Client: The target is a DUF2249 domain-containing protein from Pseudomonadota: MKLRRILDVSQLEPCEPLERVLATLPTLQPGEYLQVLHRMEPHLLYPILTRTGYAWKTKSGQTTLIEIYIWRSDDHQAQLAVQTDAA

The starting nanobody is: ELQLVESGGGLVQAGGSLTVSCAASGRTLKSYLAGWSRQAPGKERELVAGIFPSGFTFYADSVKGRFTISRDNAKNTLYLQMNSLKPEDTAMYYCAATDASSGWYWDSDDFTYWGQGTQVTVSG

Co-folded model of the target and the binder:
Amino acid sequence: MKLRRILDVSQLEPCEPLERVLATLPTLQPGEYLQVLHRMEPHLLYPILTRTGYAWKTKSGQTTLIEIYIWRSDDHQAQLAVQTDAA
Amino acid sequence: ELQLVESGGGLVQAGGSLTVSCAASGRTLKSYLAGWSRQAPGKERELVAGIFPSGFTFYADSVKGRFTISRDNAKNTLYLQMNSLKPEDTAMYYCAATDASSGWYWDSDDFTYWGQGTQVTVSG
Repeated sequence: MKLRRILDVSQLEPCEPLERVLATLPTLQPGEYLQVLHRMEPHLLYPILTRTGYAWKTKSGQTTLIEIYIWRSDDHQAQLAVQTDAA
Repeated sequence: ELQLVESGGGLVQAGGSLTVSCAASGRTLKSYLAGWSRQAPGKERELVAGIFPSGFTFYADSVKGRFTISRDNAKNTLYLQMNSLKPEDTAMYYCAATDASSGWYWDSDDFTYWGQGTQVTVSG
């Protein structure tokens, strides 16, 4: 099983991406991380992630999309997977 | 020009409960991502809870299961019900909001509108 879950919010209405991401995160299983695809960097998301127990790494792709990798802060397996996959 | 005024803070014993309120005026609060943040002396301000226009809610890990955020649209008022209070919940509690109707959630790293705060002190 792949440890990556992909959520493409780049075609959603402007308000929807933040809520959709926050609703998806509690469903992550141990070892999983979420890859969020969006057209813009989600600055308000980050303080929310910090307080709700998630770590992240934002990567500018080779396309116009921003990639945001999100995993539970205490999930070391997921952290290692992101270090490999988002290199 | 959204205006936010908190009330309901006070002194409460550990294990107790308290509800703080945030009366909004000038604009309809329902169209905002609204929330509560708190700041204890010598610490960074931290997000506590938020509620989206849809009614979807989220909570900081430190308060999950003990605090409940709600919005009464008829009264244009945001609430935070705090149960099982601990001394570490002692802080100035701020109501905050950012305009969701503009579609700029992803462009801002903080709430745009803030109240002046209400003090909650948990003893014991």

Consultant: All structures and binding changes here are computed predictions, not measurements.

Client: What does Y105V+W106Y do in the binder's CDR3?

Consultant: Y105 starts against target C15 and L18, while W106 contacts target P17, L18, H38, P42 and L45 and shares a backbone hydrogen bond with H43. The variant is a better predicted binder and becomes the template for further substitutions. V105 now meets target L44, and Y106 meets M40 while keeping a bond to H43. The smaller pair may seat the loop differently, but neither earns separate credit.

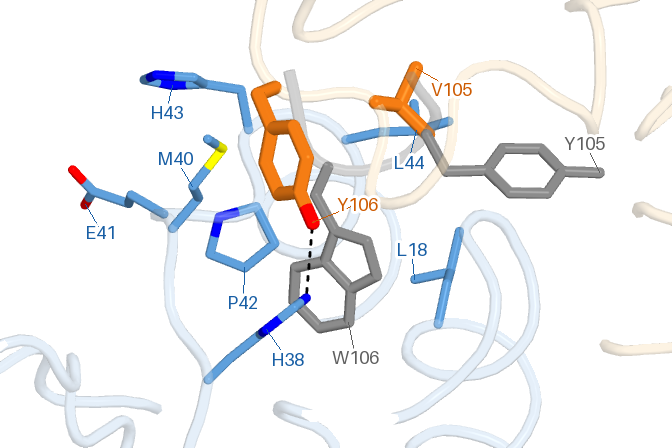
Y105V+W106Y near target M40, H43 and L44, with old side chains gray, new ones orange and target residues blue. Each close-up shows one of several predicted models, with close polar atoms joined by dashes; the text counts only contacts that most of the models share.

Client: And D109P, further along that loop?

Consultant: D109 rests against target H43. The calculation finds little difference, so the template stays. Proline keeps that contact, suggesting the negative charge is dispensable.

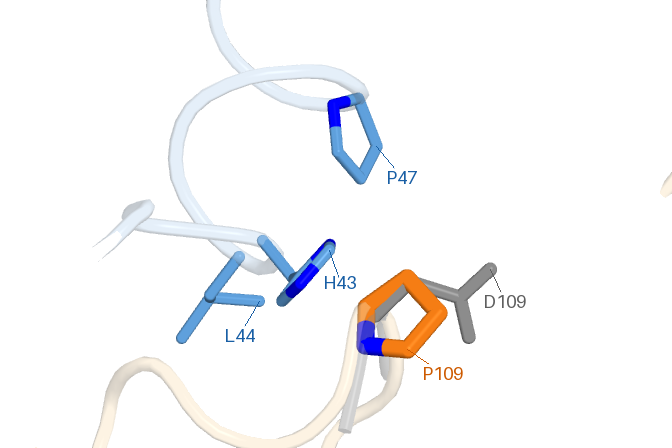
D109P beside target H43, L44 and P47.

Client: What about F52R+V105N?

Consultant: F52, in CDR2, lies against L18, E19 and L22 on a target helix, and V105 touches target L44. This is a large predicted loss, with no reliable placement of the binder. Putting charged or polar groups against leucines is probably costly, though either substitution could be responsible.

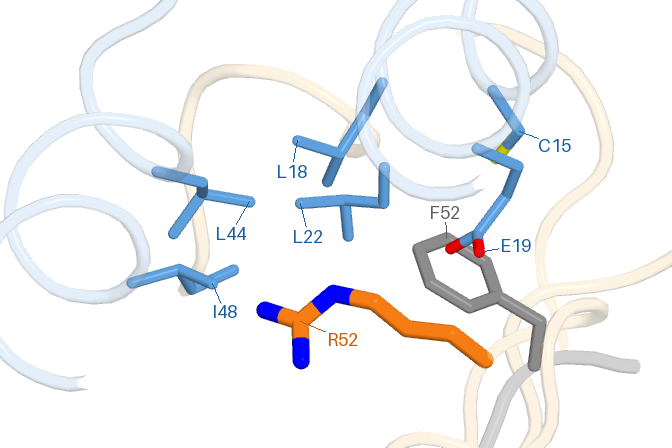
F52R near target L18, E19 and L22.

Client: How does L33V+D109N fare?

Consultant: L33, in CDR1, only grazes target L18 and L44, while D109 contacts target H43. The pair is strongly disfavored by the calculation. No dependable complex emerges, and those modest contacts don't explain why. L33 might support the binder's own loops.

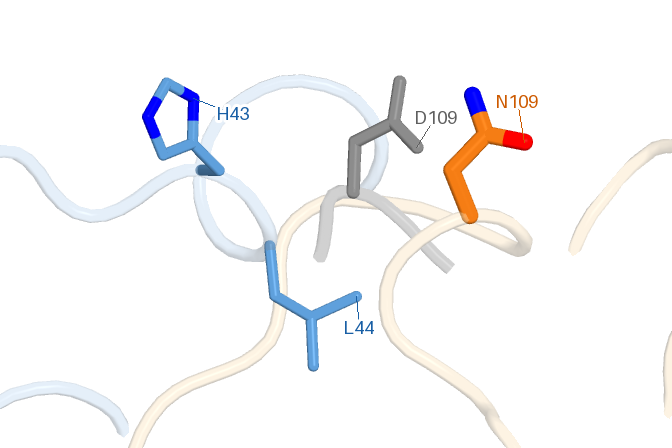
D109N overlaid on the template's pose, near target H43 and L44.

Client: What happens with T98G+W104L in CDR3?

Consultant: T98 brushes target L44. W104 contacts target P17, L18, V21, H38 and P42 and hydrogen-bonds to the backbones of P14 and M40. The variant is a far poorer predicted binder, and its position is uncertain. Leucine may fail to fill the tryptophan's space, or glycine may loosen the loop.

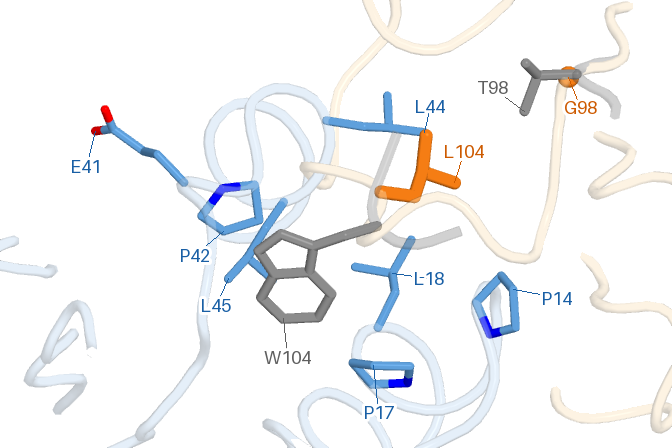
T98G+W104L overlaid on the template's pose, near target P14, P17, L18 and L44.

Client: And Y106R+D110G?

Consultant: Y106 touches target M40 and bonds to H43, while D110 skims target L44. The result is inferior by the score. R106 keeps the H43 bond but leaves M40. Binder W104 picks up target I68, but V105 and S108 lose their hold on target L44, and D109 on H43. Losing the ring or adding flexibility may unsettle this whole stretch.

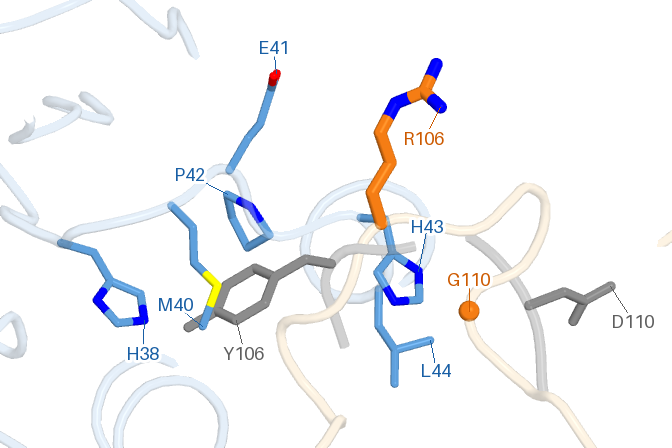
Y106R+D110G near target M40, H43 and L44.

Client: What comes of F52Y+D109I?

Consultant: F52 covers target L18, E19 and L22, and D109 adjoins target H43. A large predicted loss follows, leaving no trustworthy binding geometry. Tyrosine's hydroxyl might be hard to bury against the helix, but branched isoleucine could equally disturb CDR3.

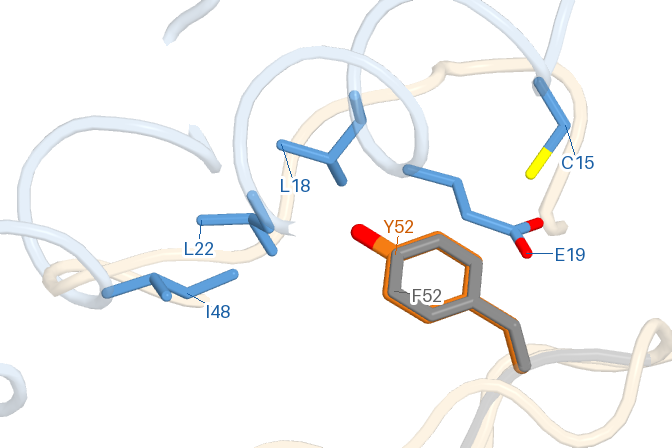
F52Y overlaid on the template's pose, near target L18, E19 and L22.

Client: What about A100L alone?

Consultant: A100, in CDR3, scarcely reaches target C15. The substitution is favored by the calculation and joins the template. Leucine settles against C15, probably because its longer nonpolar side chain spans the gap. Binder Y106 also gains contact with target P42 and gives up its H43 bond.

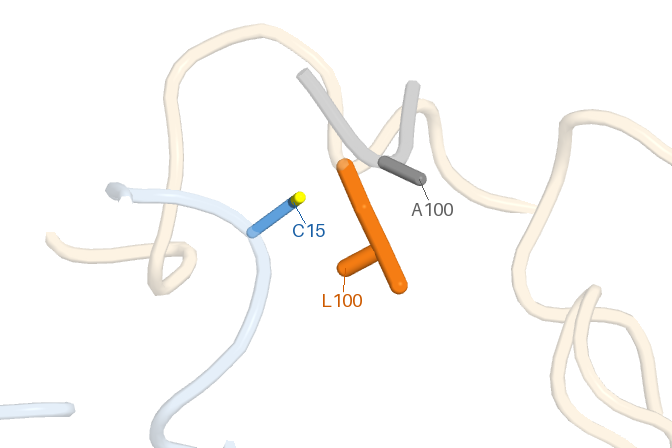
A100L beside target C15.

Client: How does Y106I compare with that?

Consultant: Y106 now lies across target H38, M40, E41 and P42, hydrogen-bonding to H38. The variant is far inferior by the score. I106 touches target L44 instead, and binder V105 and S108 lose their backbone bonds to L44, although W104 gains contacts with target M40 and I68. A broad aromatic ring seems to suit this patch better than a branched side chain.

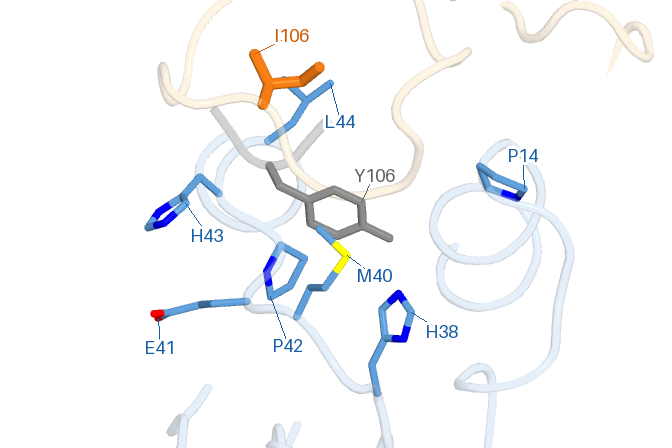
Y106I near target H38, M40, P42 and L44.

Client: And W104F+S108Q?

Consultant: In this template W104 has no persistent target contact, and S108 pairs its backbone with that of target L44. The variant is a poorer predicted binder. F104 remains unengaged and Q108 keeps the backbone bond, while binder Y106 loses its bond to target H38. The effect may be indirect, and the contacts leave its cause unclear.

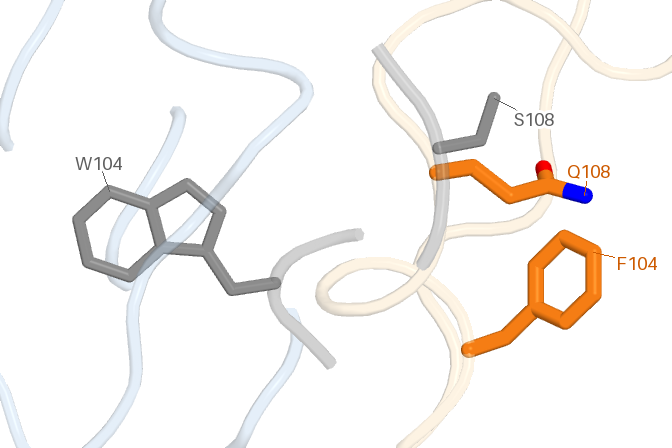
W104F+S108Q, with the template overlaid on the new pose and no target residue near enough to draw.

Client: What does D109P do on this template?

Consultant: D109 here touches target H43 and P47. The prediction is essentially unchanged, and aspartate stays. Proline preserves both contacts, so the loop appears to tolerate its rigidity without profiting from it.

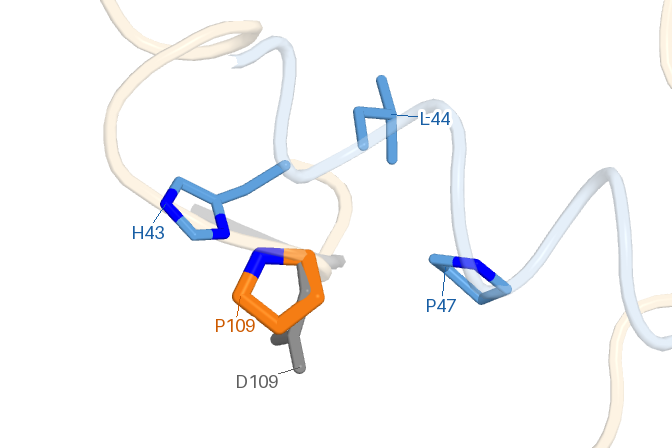
D109P near target H43 and P47.

Client: And S108N by itself?

Consultant: S108 makes that backbone bond to target L44. The calculation strongly disfavors the substitution. The binder shifts, and N108 has no lasting target contact. Serine's small size may let the backbones approach, though size cannot be everything, since the larger glutamine retains the bond.

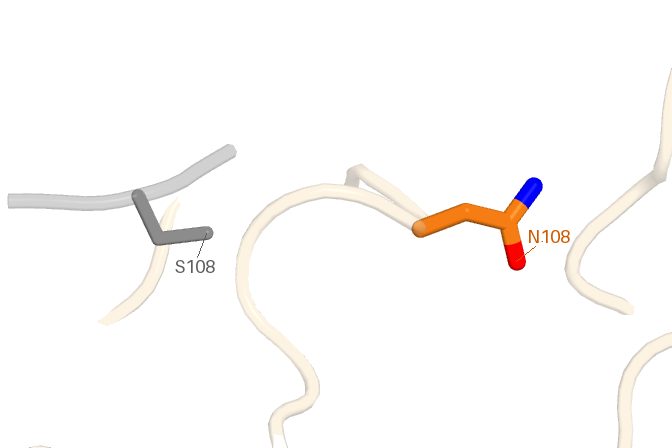
S108N, with the template overlaid on the new pose and no target residue within drawing range.

Client: What if V105Y+Y106W restores the original pair?

Consultant: V105 touches target L44 and bonds to its backbone, while Y106 bonds to target H38 and covers M40 through P42. The variant is about level by the score, so the template stands. Y105 bonds to the backbone of target P14, and W106 contacts P17, L18, H38, M40 and P42 and bonds to H43. With binder L100 present, the two arrangements seem comparable.

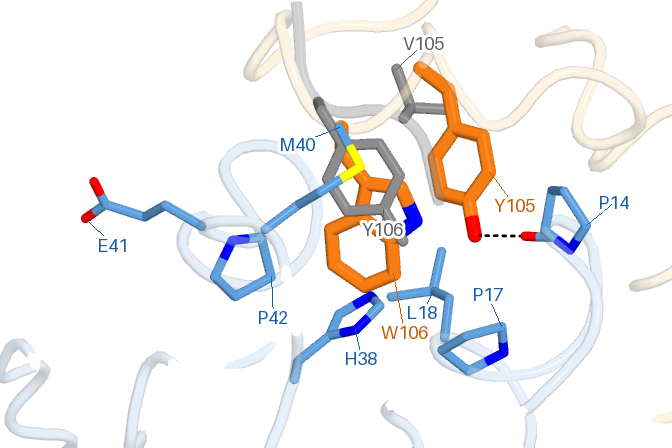
V105Y+Y106W near target P14, P17, L18, H38 and M40.

Client: How about L100N+S108R?

Consultant: L100 leans on target C15, and S108 bonds to target L44. This brings a large predicted loss. Both new residues make only glancing contact. Binder V105 loses its L44 bond, and Y106 leaves target H38, which bonds to binder W104 instead. Lost nonpolar packing and crowding at 108 are both plausible causes.

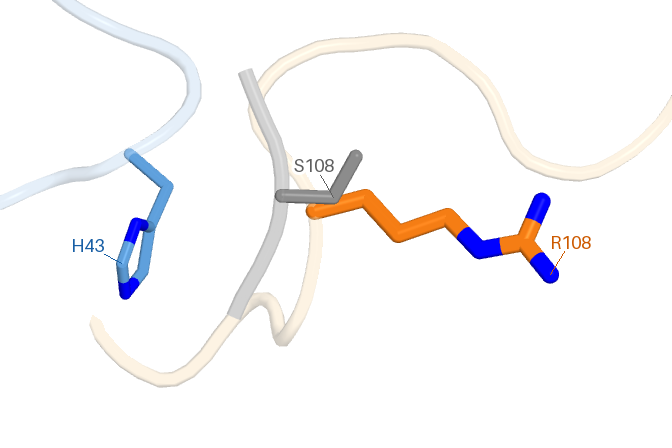
S108R beside target H43.

Client: What does F56L+W104K change?

Consultant: F56, in CDR2, sits on target E19, L22 and A23, while W104 has no stable partner on the target. There is no clear predicted gain or loss, and neither substitution is kept. L56 holds the same contacts, so a ring seems optional there, and K104 stays unengaged. Binder F58 gains target T52. Y106 loses its bond to target H38, suggesting that bond alone isn't decisive.

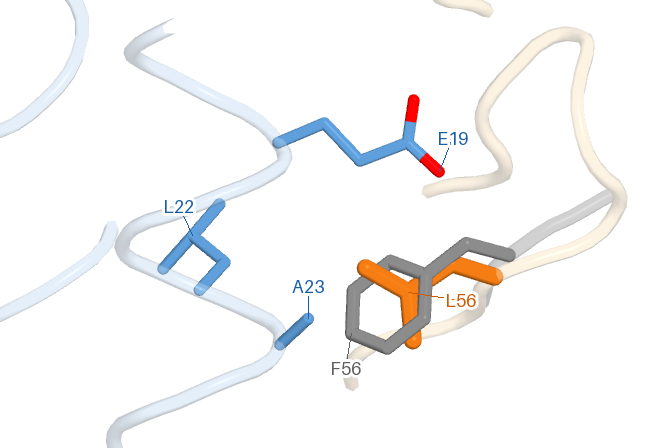
F56L beside target E19, L22 and A23.

Client: And S101R+D107I?

Consultant: Neither CDR3 residue consistently touches the target. The variant is superior by the score and becomes the template. R101 just brushes target C15, and I107 grazes H43, too little to explain the result. A more positive net charge or altered loop shape might contribute.

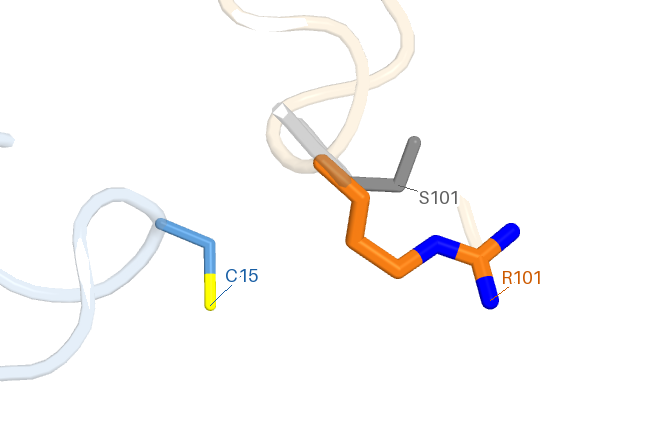
S101R near target C15.

Client: Which design is best overall?

Consultant: That one, a far better predicted binder than the start, with a confidently modelled interface. It carries A100L+S101R+Y105V+W106Y+D107I: ELQLVESGGGLVQAGGSLTVSCAASGRTLKSYLAGWSRQAPGKERELVAGIFPSGFTFYADSVKGRFTISRDNAKNTLYLQMNSLKPEDTAMYYCAATDLRSGWVYISDDFTYWGQGTQVTVSG

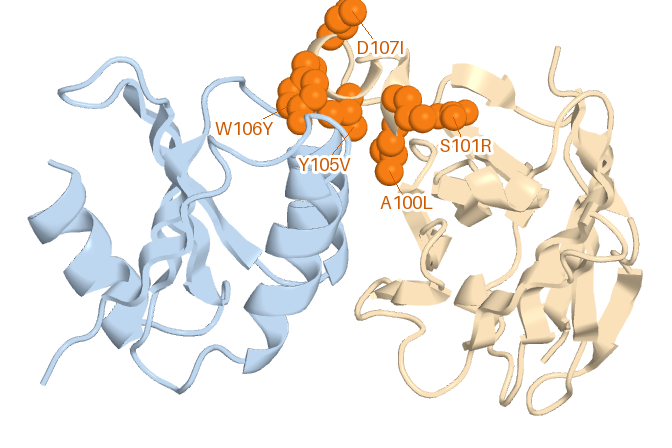
The final complex, with the target pale blue, the binder pale orange and side chains that differ from the start as orange spheres.

Client: So what does this target want from a binder?

Consultant: The predictions favor nonpolar cover for the target helix around L18 and L22, supplied by binder F52, F58 and either phenylalanine or leucine at 56, with S54 bonding to target E19. In the framework, E46 forms a salt bridge with target R51, and L47, A60 and D61 gather around it, though no variant tests these positions.

In CDR3, they favor leucine at 100 against target C15, an aromatic ring at 106 over target H38, M40 and P42, and backbone bonds from V105 and S108 to target L44. R101 and I107 are favored as a pair, and 109 accepts proline.

They argue against replacing the ring at 106 with isoleucine or enlarging S108. More tentatively, since the evidence comes from paired substitutions, they discourage more polar residues at 52 and 100, and glycine at 98 or 110.